An exposed strand edge poses two chemical problems for a binder: its backbone needs hydrogen-bond partners, and the nonpolar side chains around it need to be covered. The site on this NADPH-dependent F420 reductase from Actinomycetes is such an edge, flanked by helices, and the binder is a nanobody. All structures and binding effects here are computed, and only experiments could confirm them.

Target sequence: MPGLNPVDSDSLAEQIQRALPGTKVVKTFCTQEQETVIDPGHIGGGDHTMFVSGDHHGAKQTAIGLLHEYGWSDVIDLGGLGNARAQEMYAHLHTAIGLALGGMGTHFGVKIVRSQDR

Starting nanobody: EVQLVESGGGVVQPGGSLRLSCAASGFTSRVLRDSWVRQAPGKGPEWVSSIRGHKGKIYYADSVKGRFTISRDNSKNTLYLQMNSLRPEDTALYYCARELLFMFLILIKSSQGTLVTVSS

Folding the sequences together gives this model.
């Protein structure tokens, strides 16, 4: 687990964006494997939620479209890259859930269950 | 940081052909998608074609379908766009873009562009 710097105004994603000024950075949801990003269906048939944060509107929309192409049907745009720290803070809860469910390396997804849309 | 350097632009007559190349170097991670984008003088960017990193599925804009062919040589880390049956409306600055997956980030880098002019 990368170290979280518990500051009100910074995140690892924002630090990487500053280090790579010629590159547009879009933060995705914390998962344990890159293979889930390109194949969400291997967990729960793809019935789980992805999140994105980013400061470059066009790049964020391109990333959302790419995630849909790979099979993500539920992608929530959290707004600017400043919201990456919320996604990064979730990593500790994600790890705690994995340990509770069967130990390190347990694969699971998170689904945002909303009020039913009629 | 990823560096993308394109080449192959130039002036051609209508009906002619050009092959654009985009060599990638530097930082390496999982490629999600490579794309060609063009921008005609005084207009906004227009997506031309893409090839996915995983499974290699290829997509084209309707305006170029049947005339342009995207390909990628992974051993040379190079993206290509073969442009045939060129028309004056294909005149534009062409650039490539690469989308990478790194540590739960999608990183997007674009090249500077190479000019293609189709005129008599």
């Amino acid at each position: 687990m990368p170290g979280l710097n518990p500051v009100d105004s910074d995140s690892l994603a924002e630090q990487i964006q500053r280090a790579l000024p010629g590159t547009k950075v879009v933060k995705t949801f914390c998962t344990q494997e890159q293979e889930t990003v390109i194949d969400p269906g291997h967990i729960g048939g793809g019935d789980h939620t992805m999140f994105v944060s980013g400061d470059h509107h066009g790049a964020k929309q391109t990333a959302i479209g790419l995630l849909h192409e790979y099979g993500w049907s539920d992608v929530i745009d959290l707004g600017g890259l400043g919201n990456a720290r919320a996604q990064e803070m979730y990593a500790h809860l994600h790890t705690a859930i994995g340990l509770a469910l069967g130990g390190m390396g347990t694969h699971f997804g998170v689904k945002i269950v909303r009020s039913q849309d009629r | 940081e990823v560096q993308l350097v394109e080449s192959g632009g130039g002036v051609v007559q209508p009906g002619g052909s050009l092959r654009l190349s985009c060599a990638a170097s530097g930082f390496t991670s999982r490629v999600l998608r490579d794309s060609w984008v063009r921008q005609a003088p005084g207009k906004g960017p227009e997506w031309v074609s893409s090839i996915r990193g995983h499974k290699g599925k290829i997509y084209y804009a309707d305006s170029v379908k049947g005339r342009f062919t995207i390909s990628r040589d992974n051993s040379k880390n190079t993206l290509y766009l073969q442009m045939n049956s060129l028309r004056p409306e294909d005149t534009a600055l062409y650039y490539c873009a690469r989308e990478l997956l790194f540590m739960f980030l999608i990183l997007i880098k674009s090249s500077q562009g190479t000019l293609v002019t189709v005129s008599s």

Numbering is sequential along each chain and follows no antibody scheme. In the starting model, F104, I106 and I108 of the nanobody's CDR3 loop pair their backbones with target T28, V26 and K24, while CDR1 and CDR2 lie near target L66, E69 and Y70. Each mutant is built from and compared with the reference, the best design so far. Mutations are always in the binder.

What does G53A+F104Y do, adding a methyl group in CDR2 and a hydroxyl in CDR3? It is predicted to be very harmful. In the reference, binder G53 grazes target Y70, and F104 lies against target C30, T31 and Q32. The mutant cannot be placed reliably, so contacts do not reveal which addition matters.

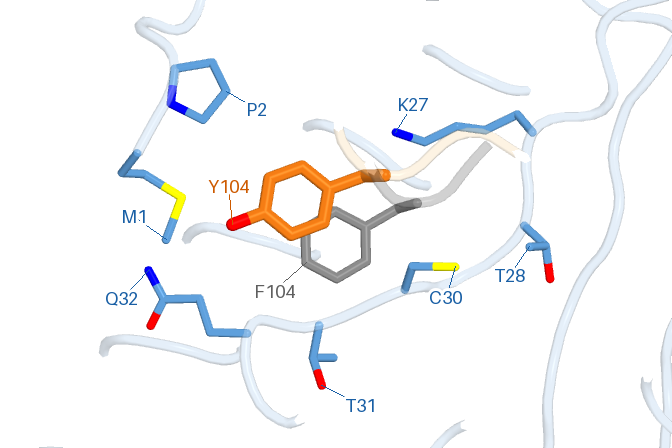
F104Y near target T28, C30, T31 and Q32, with the old side chain gray, the new one orange and target residues blue. The close-ups each come from a single predicted structure, whose polar contacts are dashed; the discussion ignores those that don't recur across predictions.

Does the same tyrosine fare differently in L32V+F104Y? Predicted affinity is again far lower. Binder L32 ordinarily touches target L66 and hydrogen-bonds through its backbone to target Y70, but no dependable complex emerges here. The shared F104Y is a natural suspect, although neither mutant isolates it.

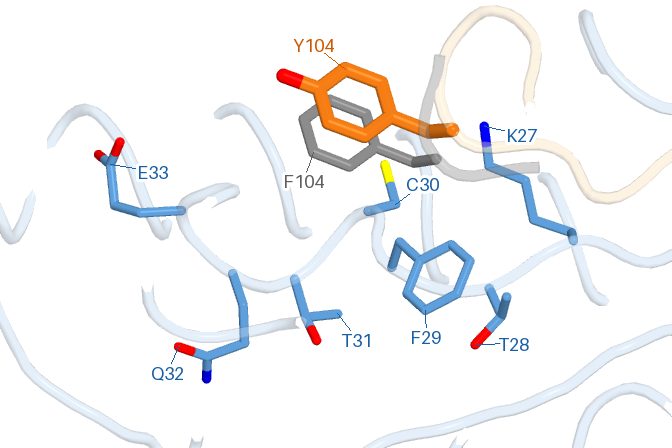
F104Y beside the target stretch from K27 to E33.

How about R33Y+F104V, which brings a ring to CDR1 and takes one from CDR3? This pair is also predicted to be very harmful, and its pose is uncertain. Tyrosine cannot reproduce the salt bridge from binder R33 to target E69, and valine has less reach than phenylalanine toward the target's C30 loop. Either could contribute.

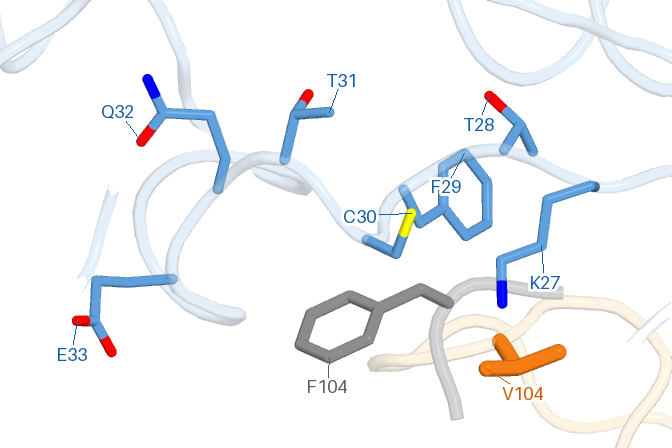
F104V with target T28, C30, T31 and Q32.

What happens when L100A+F104G trims two CDR3 side chains? Predicted affinity is higher, and this mutant becomes the reference. Binder position 100 has no steady target contact before or after. G104 gives up the ring's packing but keeps both backbone hydrogen bonds to target T28, while binder E99 and I108 gain contact with target T62. The ring appears dispensable here, though the gain cannot be assigned to either mutation alone.

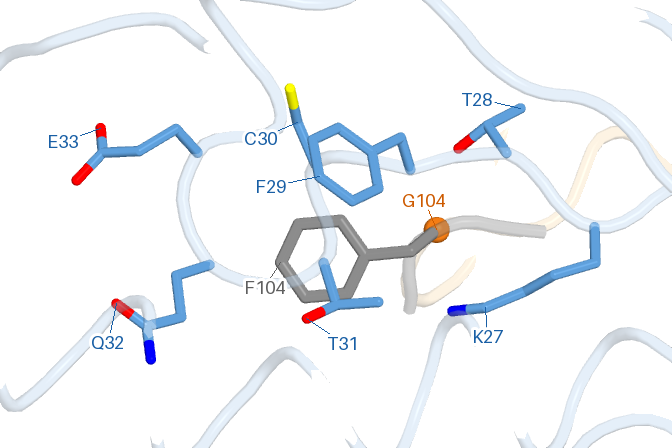
F104G next to target T28, C30, T31 and Q32.

How does R52K+L105D fare, exchanging one positive residue for another and adding an acid? It is predicted to be very harmful. Two salt bridges do form, from binder K52 to target E69 and from binder D105 to target K27. However, the leucine's contacts with target A13 and I16 disappear, as do the hydrogen bond from binder L32 to target Y70 and the contact of binder I106 with target L67. The new charge pairs probably cannot repay the lost packing and the cost of pulling aspartate out of water.

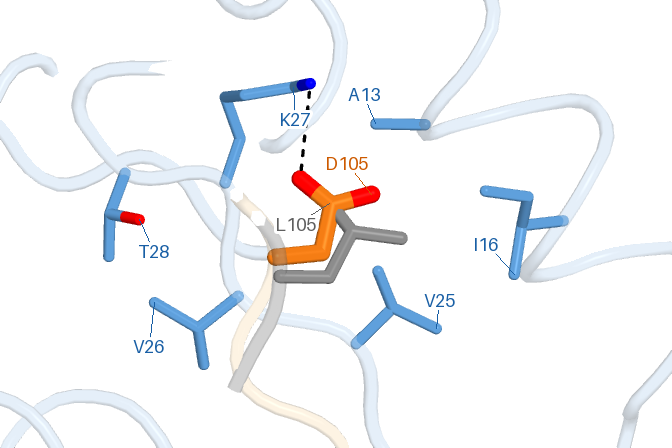
L105D among target A13, I16, V25 and K27.

What follows from putting a charge in CDR1 and a ring in CDR3, as L32K+I108Y does? Predicted affinity falls steeply, and no trustworthy pose remains. In the reference, binder L32 rests against target L66 and Y70, and binder I108 against target A59 and T62. Lysine may suit the first patch poorly, or tyrosine may crowd the second.

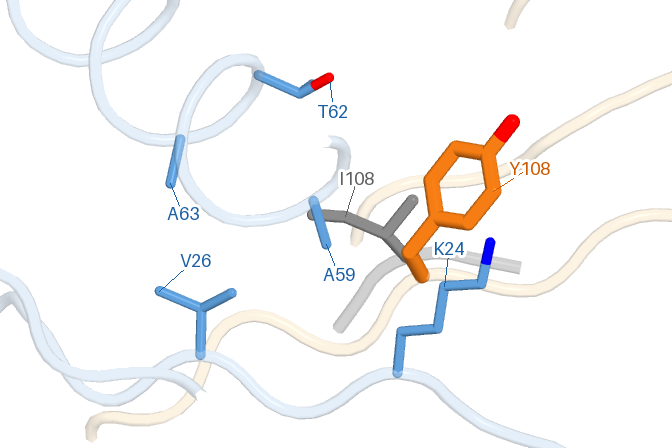
I108Y with target K24, V26, A59, T62 and A63.

What if two isoleucines turn polar, in I106T+I108D? The change is predicted to be very harmful. Both binder residues pair with the target strand in the reference, and I106 also reaches target T28, A63 and L67. Losing nonpolar surface is a plausible cause, but without a reliable mutant structure or single mutations, the two positions cannot be separated.

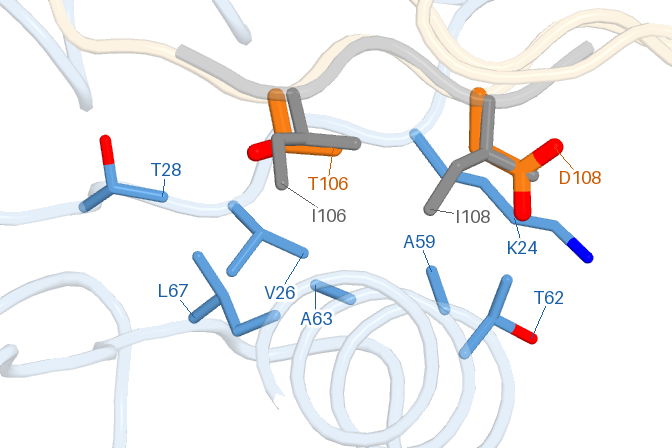
I106T+I108D facing target K24, V26, T28, A59, A63 and L67.

What is the effect of replacing two arginines through R33V+R52V? Predicted affinity is much lower, with no convincing placement on the target. Binder R33 had contacted target L66 and formed a salt bridge with E69, while binder R52 only brushed target E69 and Y70. Removing both positive charges near that glutamate may be the cost.

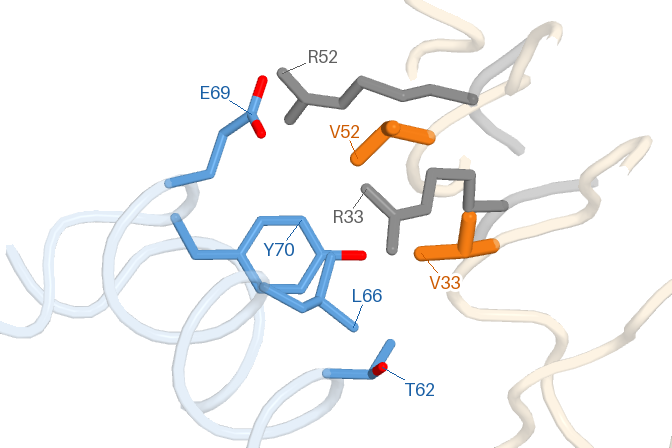
R33V+R52V near target T62, L66, E69 and Y70.

How does the design respond to L32E+L107T, which makes two leucines polar? Its predicted affinity is lower. Binder E32 touches and hydrogen-bonds to target Y70 but leaves L66, and binder T107 keeps target T23 but leaves V25. Binder R33 and L101 also lose target L66 and V37, respectively. A new salt bridge from binder R52 to target E69 seems too little to offset the thinner packing.

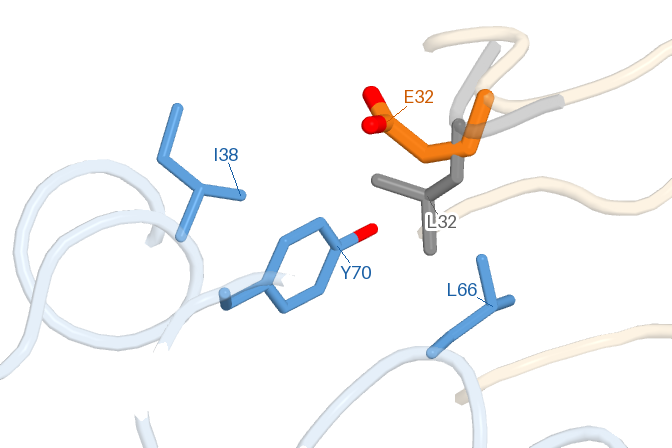
L32E beside target I38, L66 and Y70.

And L105K+I106T, which alters two neighbors in CDR3? It is predicted to be very harmful, and the binding geometry is unresolved. Adjacent side chains in a strand point to opposite faces: binder L105 toward target A13 and I16, and binder I106 toward target A63 and L67. Polar replacements probably weaken the hold on one face or both.

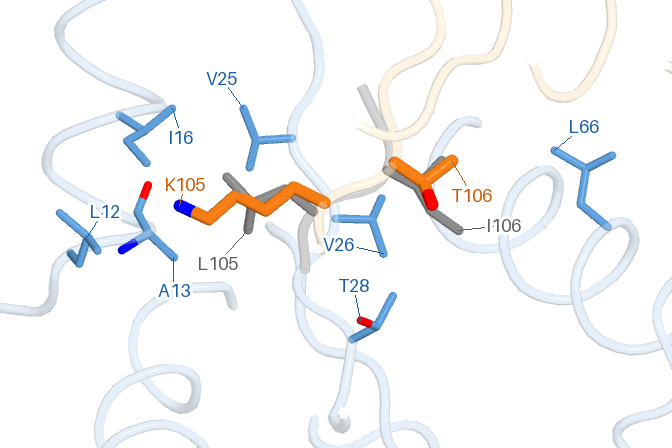
L105K+I106T laid onto the reference pose, with target A13, I16, V25, V26 and T28.

What about I106V+I108M, where both side chains stay nonpolar? Predicted affinity is lower. Both backbone pairings survive, but binder V106 loses the packing against target T28, A63 and L67, while binder M108 keeps the old contacts and adds target A63. Elsewhere the binder gains contacts at target Q34 and I16 and loses some at Y70 and V37. Valine may be too short for its place, though methionine could share the responsibility.

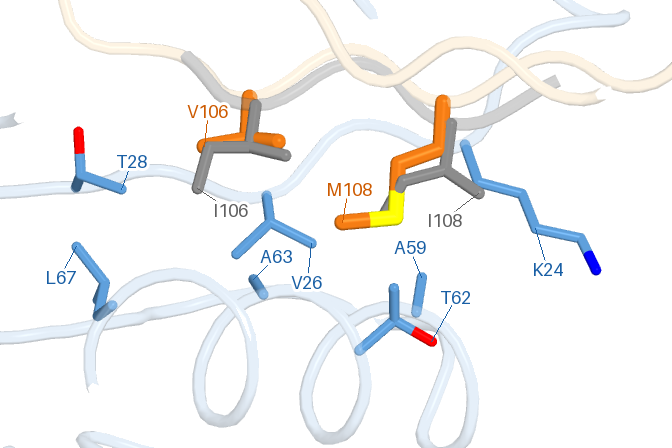
I106V+I108M with target T28, A59, T62, A63 and L67.

Where does I106S+L107Y lead, shrinking one side chain and enlarging the next? It leads to far lower predicted affinity and no well-defined complex. Serine is unlikely to fill the space that binder I106 occupies by target A63 and L67, and tyrosine may fit less well than leucine against target T23 and V25.

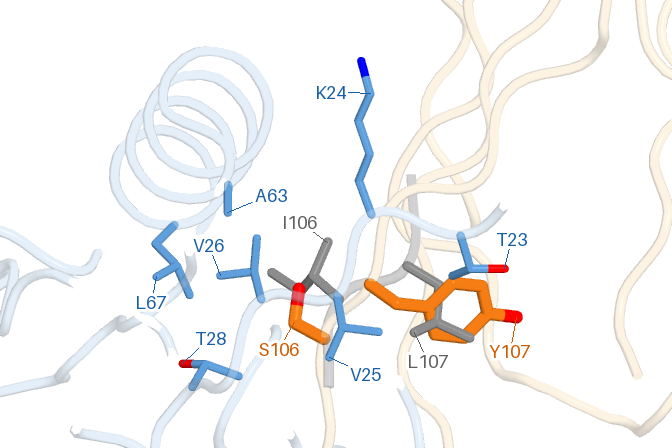
I106S+L107Y near target T23, V25, T28, A63 and L67.

What comes of L32Q+L101D, with an amide in CDR1 and an acid in CDR3? The pair is predicted to be very harmful. Binder L101 normally covers target Q34 and V37, and binder L32 covers target L66 and Y70. Both replacements are more at home in water, which may explain the result, but the mutant's pose is too uncertain to tell.

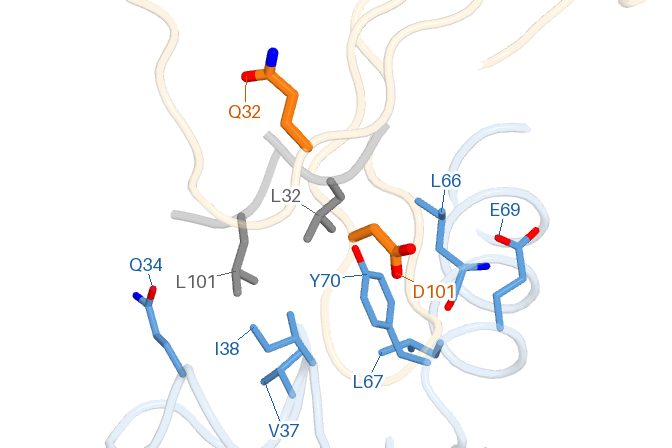
L32Q+L101D superimposed on the reference pose, with target Q34, V37, L66 and Y70.

How does CDR3 take to F102W+L105P? Predicted affinity drops sharply, and no reliable arrangement is found. Binder F102 had only skimmed target Q34, whereas binder L105 had nestled among target A13, I16, V25 and K27. Proline lacks leucine's reach and restricts the backbone, so it may disturb the paired strand. The larger tryptophan could also play a part.

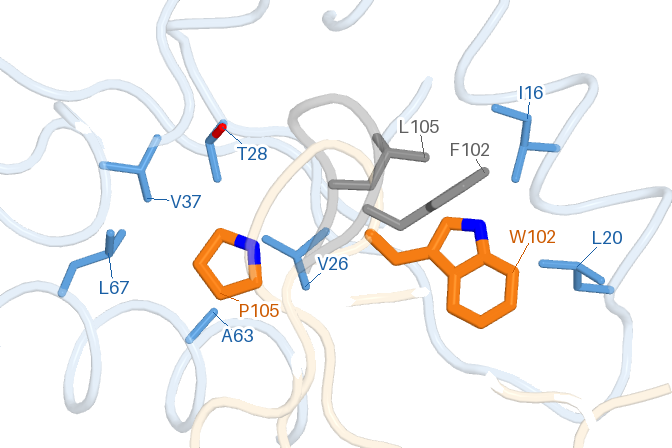
F102W+L105P overlaid on the reference pose, with target I16, L20, V26, T28 and V37.

What does L32I+M103H do, combining an isomer swap with a new histidine? It is predicted to be very harmful. Binder I32 keeps target L66 but loses both the packing and the backbone hydrogen bond with target Y70, while binder position 103 stays at the fringe. Binder R33 and E99 lose target L66, and binder L101 loses target Q34. New contacts at target E69 and I16 apparently do not compensate, which suggests that shape matters at binder position 32 as well as hydrophobicity.

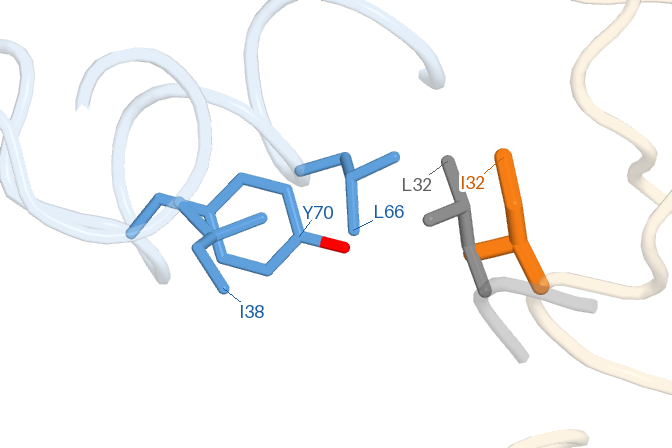
L32I next to target I38, L66 and Y70.

What if phenylalanine returns, in M103L+G104F? The change is predicted to be harmless but no real help, so the reference stays. Binder F104 keeps the backbone bonds to target T28 and spreads over target F29, C30, T31, E33, Q34 and V37. Binder L103 adds a backbone hydrogen bond to target Q34. More contact therefore need not mean higher predicted affinity.

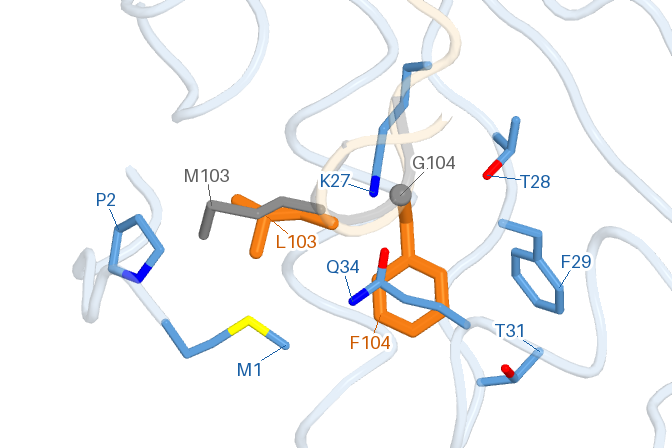
M103L+G104F with target T28, F29, T31 and Q34.

How does H54R+I108D fare, adding a positive charge to CDR2 and a negative one to CDR3? It is predicted to be helpful and becomes the reference. Binder D108 keeps the backbone pairing with target K24 and the contact with A59, and now lies against K24 in place of T62. The nearby lysine may suit an acid, although no salt bridge to it is modelled. Binder position 54 trades a glancing contact with target Y70 for one with I38, and binder R52 takes over from R33 in the salt bridge to target E69. Neither mutation is isolated, but the tolerance of aspartate here points to I106T as the likelier problem in I106T+I108D.

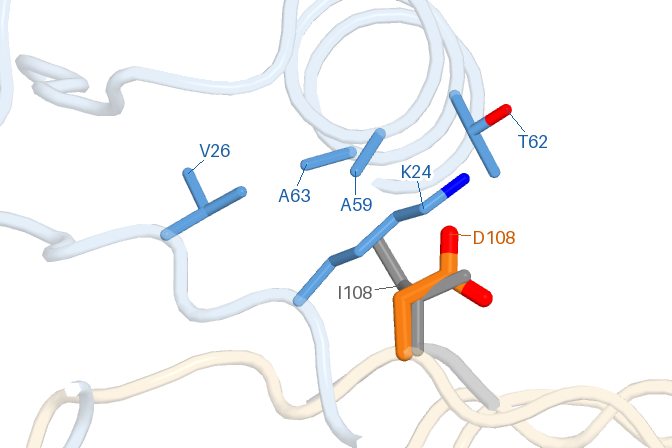
I108D among target K24, V26, A59, T62 and A63.

What does L32Y+K55D bring, with a ring in CDR1 and a charge reversal in CDR2? Predicted affinity is far lower, and the nanobody has no dependable pose. Binder L32 had both touched and hydrogen-bonded to target Y70, whereas binder K55 had no steady contact. Crowding by the new tyrosine is plausible, though the reversed charge could act at a distance.

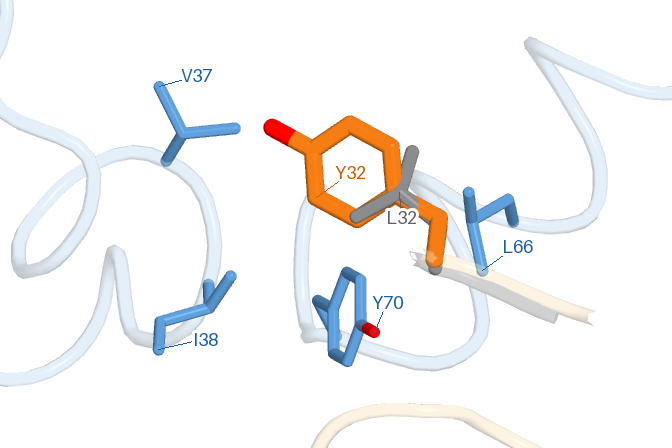
L32Y beside target V37, I38, L66 and Y70.

The best design overall carries H54R+L100A+F104G+I108D. Its predicted affinity is higher than that of the starting nanobody, and its interface is modelled with moderate confidence.

Final nanobody: EVQLVESGGGVVQPGGSLRLSCAASGFTSRVLRDSWVRQAPGKGPEWVSSIRGRKGKIYYADSVKGRFTISRDNSKNTLYLQMNSLRPEDTALYYCAREALFMGLILDKSSQGTLVTVSS

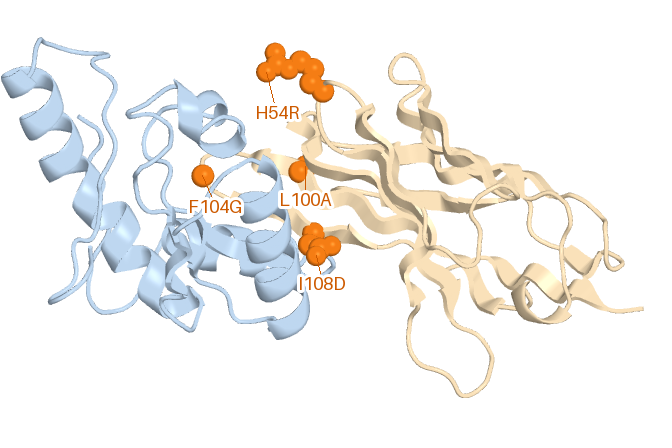
The whole final complex, with the target pale blue, the binder pale orange and the side chains that differ from the start as orange spheres.

For this target, the predictions favor a binder strand whose backbone at positions 104, 106 and 108 pairs with target T28, V26 and K24, with nonpolar side chains at its center. Binder L105 covers target A13 and I16, I106 reaches target A63 and L67, and L107 rests on target T23 and V25. The ends of the strand allow more variety: position 104 accepts glycine or phenylalanine, and position 108 accepts isoleucine or aspartate.

Around that strand, the predictions favor leucine at binder position 32 against target Y70, leucine at 101 against target Q34 and V37, and an arginine at 33 or 52 within reach of target E69. They argue against polar or shortened side chains at binder positions 105 to 107, proline within the strand, removing both arginines, and replacing L32, even with its isomer. Because the mutations all come in pairs, these preferences are inferences, but across them an added salt bridge does not rescue predicted affinity when the central nonpolar packing is lost.